# Shaping a minibinder against a bacteriophage CI repressor

The target was the bacteriophage CI repressor from Bacteroidota, possibly a single domain of it.

Target sequence: MQNPESQLINKRFFQAIDELVSRRVLRGKISFATKYELNPGNFYQLRKKPVNEFQLCYLTWLVRDFGVSSQWLLTGEGEMFSRRFKQ

Starting minibinder sequence: MSEGEARRLRRRTRRRAERALEEYEREFGGLGEEPRRLLAQMRRDLRNVLSAGDEPEYARELVEAIIKWYKRKLLEAVAERLAQ

The two are predicted to dock like this:
Amino acid sequence: MQNPESQLINKRFFQAIDELVSRRVLRGKISFATKYELNPGNFYQLRKKPVNEFQLCYLTWLVRDFGVSSQWLLTGEGEMFSRRFKQ
Amino acid sequence: MSEGEARRLRRRTRRRAERALEEYEREFGGLGEEPRRLLAQMRRDLRNVLSAGDEPEYARELVEAIIKWYKRKLLEAVAERLAQ
């Protein structure tokens, strides 16, 4: 069973994905997987089951390419998006 | 979307998945262990999506993404074999 802290990071990862879809930054729920050439079947299952392998680079891509706050992503504290995306 | 439109989209999506898997099994199924492994994985991934009861437009999107991803991987596997 995955560590509870890791499960919360996984959960926040998908919260950010859903928000990006809501803002139309991502076209759909699987667009993140498509962009980074991830297996869409595996990505689909990752949301549903904490036992599926989560890769640290997914966090890097959200932070670097979409402006998600690393503090929020890792700890849940602060705002979801960094200052650069708050215009 | 009406219930009738949703039922039609689900049927179309299932047929799309079945036809794609049949096509790829025919084209790649005799080309070695790695293509066979990829095809088994594709079948499982499609089954998972089609049985889950997600919204029809989301299921359609997933099926198309899965088909596209496995076509690329199957072609890569064949290309690597030919380069050996």
């Amino acid at each position: 069973m995955q560590n509870p802290e890791s499960q919360l990071i996984n959960k926040r990862f998908f919260q950010a994905i859903d928000e990006l879809v809501s803002r139309r930054v991502l076209r759909g729920k699987i667009s993140f997987a498509t962009k980074y050439e991830l297996n869409p079947g595996n990505f689909y299952q990752l949301r549903k089951k904490p036992v599926n392998e989560f890769q640290l680079c997914y966090l890097t891509w959200l932070v670097r390419d979409f402006g998600v706050s690393s503090q929020w992503l890792l700890t849940g504290e602060g705002e979801m998006f960094s200052r650069r995306f708050k215009q | 979307m009406s219930e009738g439109e949703a039922r039609r989209l689900r049927r179309r999506t299932r047929r799309r998945a079945e036809r794609a898997l049949e096509e790829y099994e025919r084209e790649f199924g005799g080309l070695g262990e790695e293509p066979r492994r990829l095809l088994a994985q594709m079948r499982r991934d499609l089954r998972n999506v089609l049985s889950a009861g997600d919204e029809p437009e989301y299921a359609r999107e997933l099926v198309e993404a899965i088909i596209k991803w496995y076509k690329r991987k199957l072609l890569e596997a064949v290309a690597e074999r030919l380069a050996q």

All structures and binding effects below were predicted from computer models of the complex, and none was measured.

## The binder's second and third helices

There was reason to expect that changing binder Trp69 to Ser would make binding much weaker. From helix 3, the tryptophan had covered target Leu38, Asn39 and Pro40 and hydrogen bonded to the backbone of Glu37 and Leu38. With serine, the binder could not be placed reliably, probably because so small a side chain could not replace the broad ring. The starting sequence remained the working design.

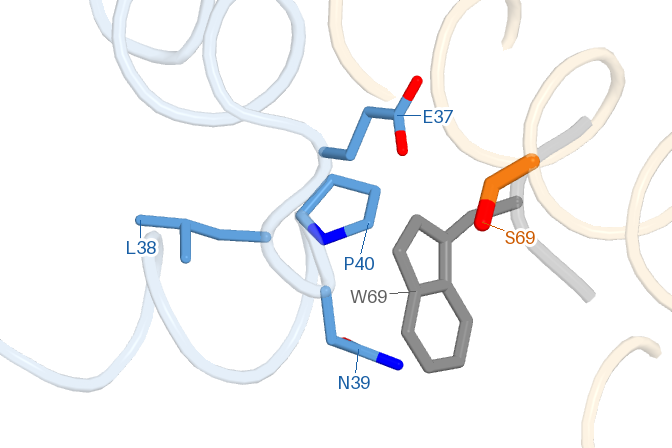
Binder Trp69 to Ser, with the old side chain in gray, the new one in orange, and target Glu37, Leu38, Asn39 and Pro40 in blue. The close-ups each come from a single predicted structure, whose polar contacts are dashed; the text follows the consensus of the predictions, so the two can differ.

Engineered into the working design, Asn48 to Thr preserved predicted binding. On helix 2, asparagine had only grazed target Tyr44 and Gln45, whereas threonine rested against Tyr44. Elsewhere, binder Glu61 reached target Gly28 and binder Ala65 reached target Ile30, but binder Ile66 left target Gly41. The rearrangement brought no clear advantage and was not kept.

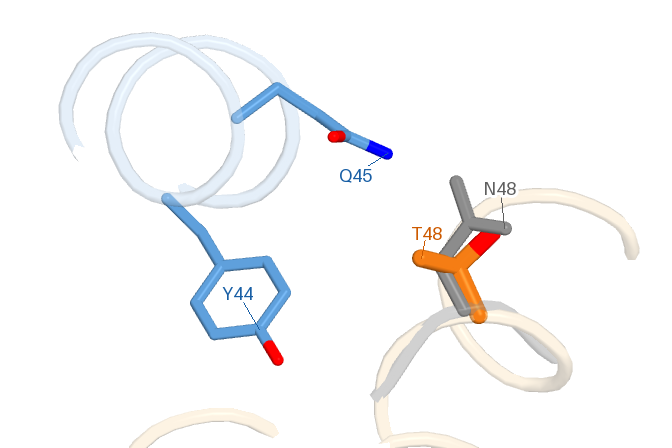
Binder Asn48 to Thr beside target Tyr44 and Gln45.

When Ala65 to Tyr was introduced, the computed verdict for binding was impairment. This helix 3 alanine had touched target Pro40. Tyrosine kept that contact, added Ile30, Ala33 and Thr34, and hydrogen bonded to the backbone of Ala33 and Leu38. However, binder Asp54 and Tyr58 lost their packing against target Tyr44, as did binder Asp45 against target Gly41. The bulky ring may have won its own contacts by levering the rest of the binder out of place.

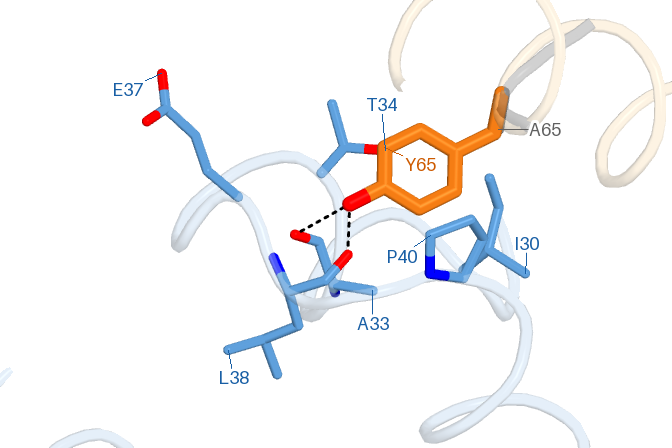
Binder Ala65 to Tyr among target Ile30, Ala33, Thr34, Glu37, Leu38 and Pro40.

The model gave reason to expect weaker binding from Ala52 to Leu. At the end of helix 2, alanine had brushed target Tyr44 and Lys48. Leucine settled against Tyr44, while binder Asp54 lost both its hydrogen bond and its packing with that tyrosine. The larger side chain seemed to displace a more useful partner.

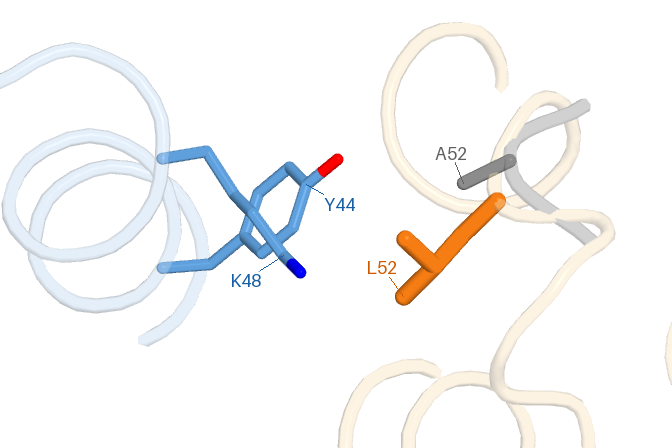
Binder Ala52 to Leu near target Tyr44 and Lys48.

Built into the working design, Leu62 to Gln loosened predicted binding sharply. The helix 3 leucine had lain against target Ile30 and Tyr44, and the glutamine candidate yielded no trustworthy complex. A plausible cause was the cost of putting a polar amide into a largely hydrophobic patch, where it would struggle to replace its hydrogen bonds to water.

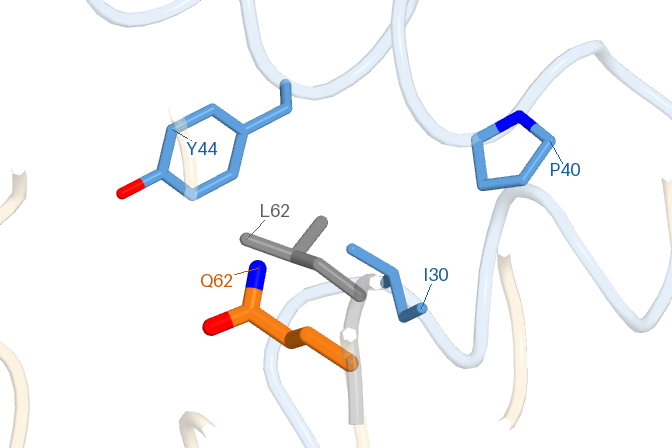
Binder Leu62 to Gln with target Ile30, Pro40 and Tyr44.

With Ile66 to Val, the modelled verdict was severe impairment. Isoleucine, also on helix 3, had fitted against target Pro40 and Gly41, and valine left no dependable binding arrangement. Glycine has no side chain to meet a partner halfway, so the binder may have needed the full reach of isoleucine, although valine is only one carbon smaller.

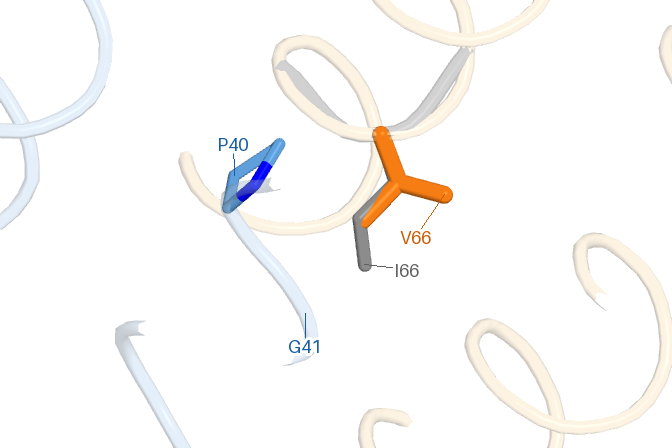
Binder Ile66 to Val opposite target Pro40 and Gly41.

Glu61 to Met was expected to make binding neither stronger nor weaker. Glutamate had leaned from helix 3 onto target Ile30, which methionine only skimmed. A more hydrophobic side chain evidently did not guarantee closer packing, and the working design was still the starting sequence.

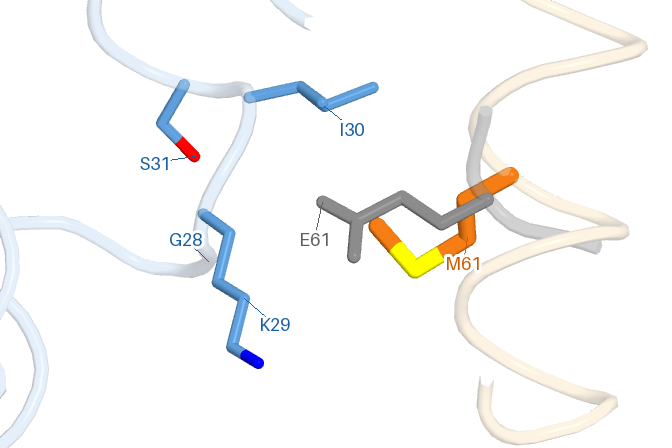
Binder Glu61 to Met alongside target Gly28, Lys29, Ile30 and Ser31.

## The end of helix 2 and the adjoining loop

Engineered into the working design, Ala52 to Gly tightened predicted binding. Where alanine had made only glancing contact with target Tyr44 and Lys48, the glycine backbone formed a hydrogen bond with Lys48. Removing the methyl group may have given the helix end the room or flexibility to meet the lysine. This candidate became the working design.

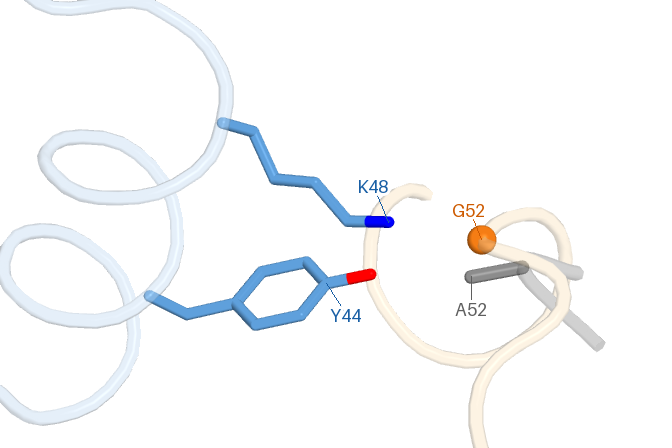
Binder Ala52 to Gly near target Tyr44 and Lys48.

Once Gly52 to Phe was introduced, the prediction was for impaired binding. The ring lay against target Tyr44, but the backbone hydrogen bond to Lys48 disappeared. Together with the leucine result, this suggested that backbone access was worth more here than added hydrophobic bulk. Gly52 stayed.

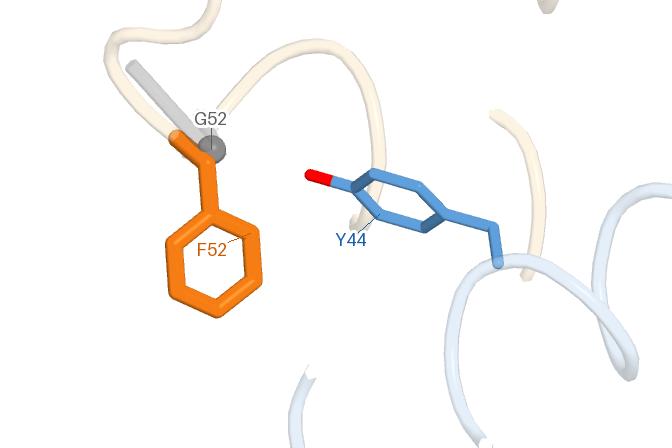
Binder Gly52 to Phe beside target Tyr44.

There was reason to expect about the same binding after Asp54 to Glu. Either acid at this loop position packed against target Tyr44, hydrogen bonded to it and formed a salt bridge with target Lys48. The loop apparently absorbed the extra length, and aspartate was retained.

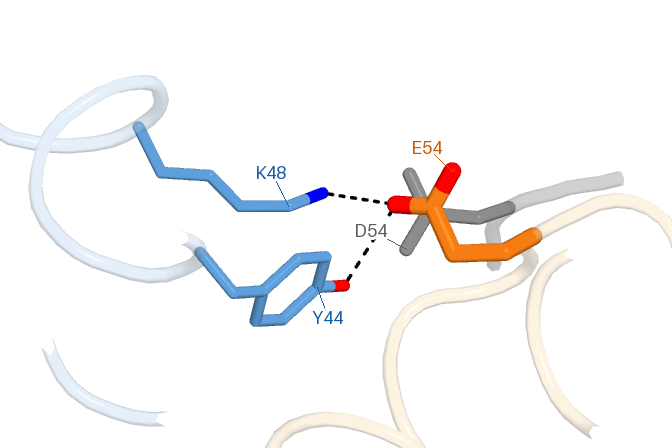
Binder Asp54 to Glu with target Tyr44 and Lys48.

## Along helix 3

Placed in the working design, Tyr70 to His maintained modelled binding. Tyrosine had hydrogen bonded to target Asn39, while histidine found no lasting partner. That bond therefore seemed to contribute little, perhaps because water could substitute for it. The change was not carried forward.

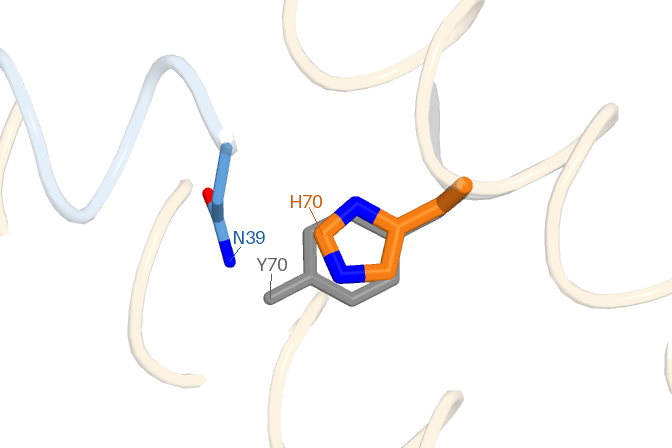
Binder Tyr70 to His near target Asn39.

When Glu61 to Asn was introduced, the computed verdict was essentially no change. The shorter, neutral side chain scarcely reached target Ile30, against which glutamate had rested. As with methionine, neither the charge nor that contact appeared essential at this stage. Glu61 was kept.

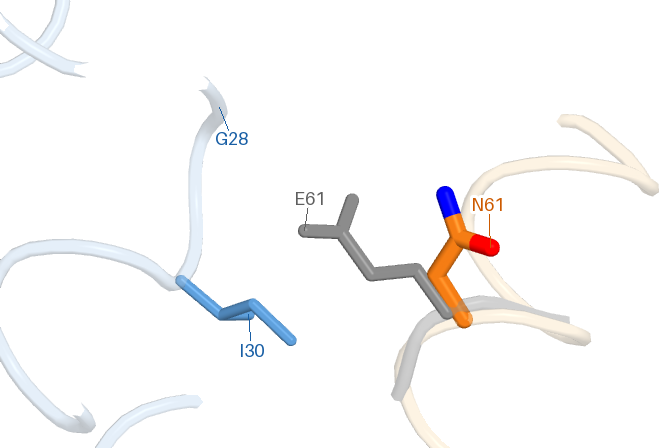
Binder Glu61 to Asn beside target Gly28 and Ile30.

There were grounds to expect that Leu62 to Ala would make binding stronger. Alanine held on to target Ile30 and gave up leucine's contact with Tyr44. Meanwhile, binder Tyr58 gained packing against target Ile30, and binder Glu61 met target Gly28 and hydrogen bonded to the backbone of Lys29. A small nonpolar residue probably let helix 3 settle closer to this patch, which the larger, polar glutamine would not have allowed. Ala62 joined Gly52 in the working design.

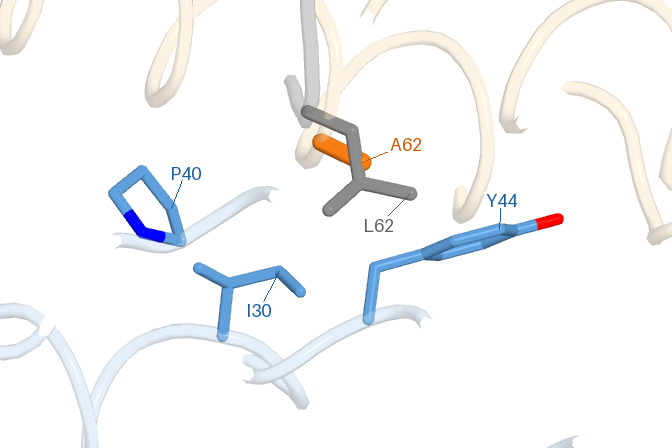
Binder Leu62 to Ala with target Ile30, Pro40 and Tyr44.

Added to that working design, Ala79 to Arg left predicted binding about where it was. Neither residue engaged the target steadily from this position late in helix 3, so the new charge presumably had nothing to pair with. The change was set aside.

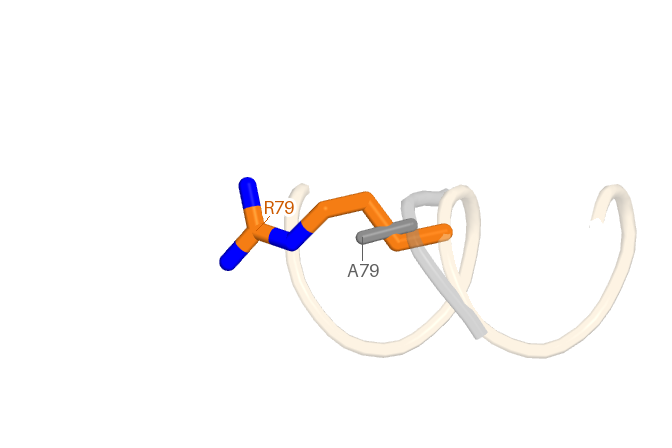
Binder Ala79 to Arg, with no target residue close enough to draw.

For Arg81 to Leu, the modelled verdict was no appreciable change in binding. Near the end of helix 3, arginine had no stable contact with the target, and leucine created none. Arginine stayed.

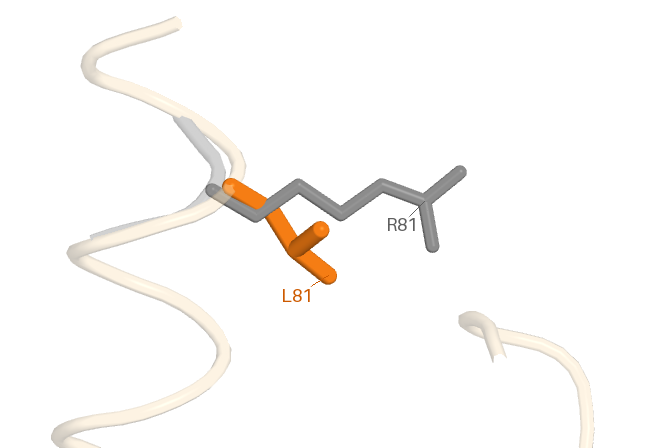
Binder Arg81 to Leu, with no target residue near enough to show.

## Across the binder's three helices

Arg8 to Glu could be expected to leave binding neither stronger nor weaker. This helix 1 position made no persistent target contact with either charge, which likely explained the indifference. The reversal was not adopted.

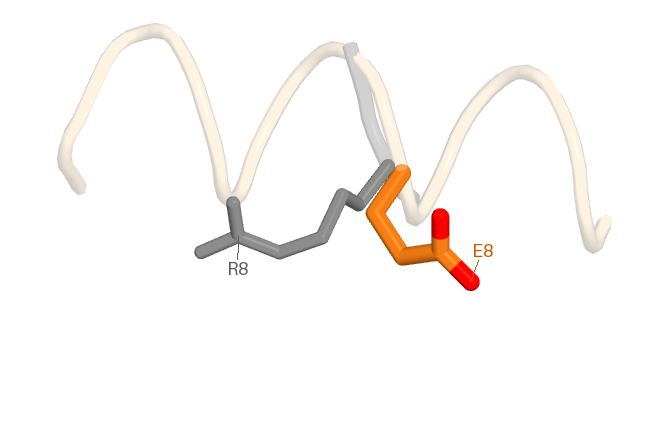
Binder Arg8 to Glu, with no target residue within drawing range.

Engineered into the working design, Arg12 to Glu also preserved computed binding. One turn farther along helix 1, both side chains again lacked a steady partner on the target, and the working design kept its arginine.

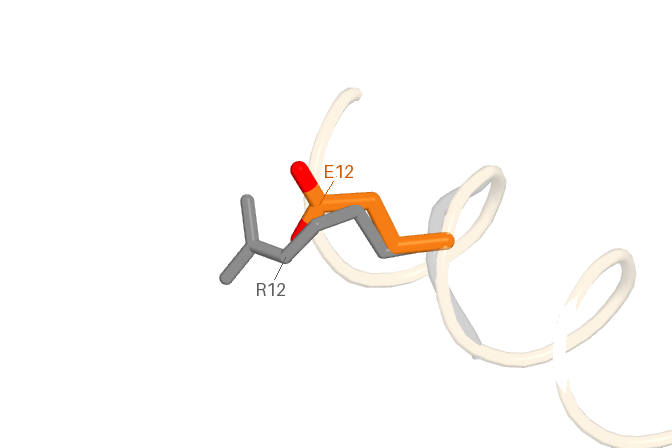
Binder Arg12 to Glu, with the target too distant to appear.

When Val49 to Glu was introduced, the predicted verdict was a large loss of binding. Valine had pressed against target Tyr44 from helix 2, and with glutamate the model found no convincing way to dock the binder. Burying a charged group against the aromatic ring was probably too costly. Val49 stayed.

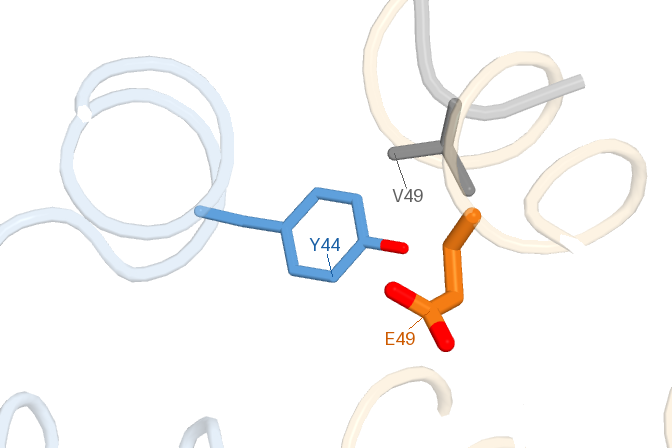
Binder Val49 to Glu opposite target Tyr44.

There was reason to expect that Leu82 to Glu would leave binding much the same. At the tip of helix 3, neither the hydrophobic nor the acidic residue held a contact with the target, and the change was not taken up.

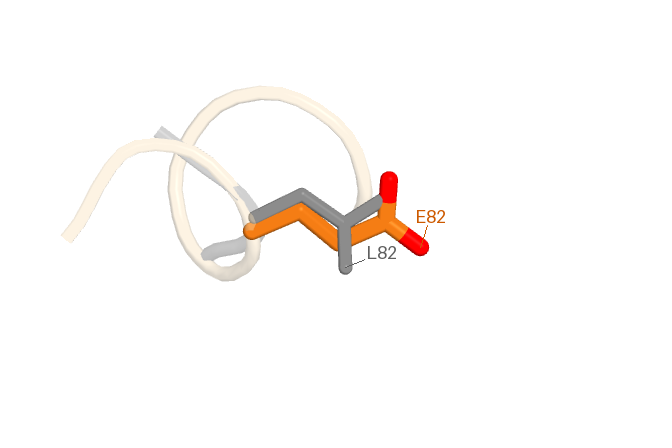
Binder Leu82 to Glu, with no target residue nearby to draw.

## The whole interface

The best design carried Ala52 to Gly and Leu62 to Ala. Its predicted binding was far better than that of the starting sequence, and its interface was modelled with confidence.

Final sequence: MSEGEARRLRRRTRRRAERALEEYEREFGGLGEEPRRLLAQMRRDLRNVLSGGDEPEYAREAVEAIIKWYKRKLLEAVAERLAQ

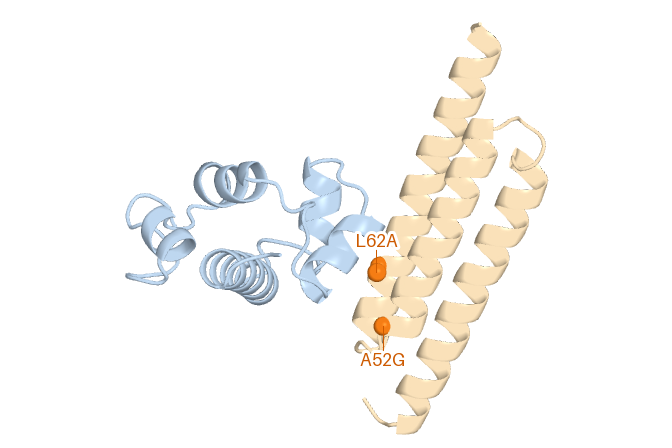
The whole final complex, with the target in pale blue, the binder in pale orange, and the Ala52 to Gly and Leu62 to Ala changes as orange spheres.

Around target Pro40 and Gly41, the predictions favored a close hydrophobic fit from binder Trp69, Ile66 and Ala65. Shrinking either of the first two was very costly, and enlarging the third to tyrosine also hurt. In the final model, Trp69 still covered target Leu38 through Pro40 without its earlier hydrogen bonds, suggesting that its broad surface mattered most.

Around target Tyr44 and Lys48, they favored nonpolar valine at binder position 49, glycine at 52 to offer a backbone hydrogen bond, and either acid at 54. Near target Ile30, they preferred a small nonpolar residue at binder position 62. With alanine there, binder Glu61 lay along target Gly28 through Ile30. Binder Tyr58, which was never varied, contacted target Lys29, Ile30 and Tyr44 and hydrogen bonded to Arg47.

The changes tried at binder positions 48, 61 and 70, on helix 1 and at the far end of helix 3 made little predicted difference. The models argued against an acid at 49, a polar amide at 62, and bulky residues at 52 or 65, whose new contacts came at the expense of existing ones with target Tyr44 or Lys48.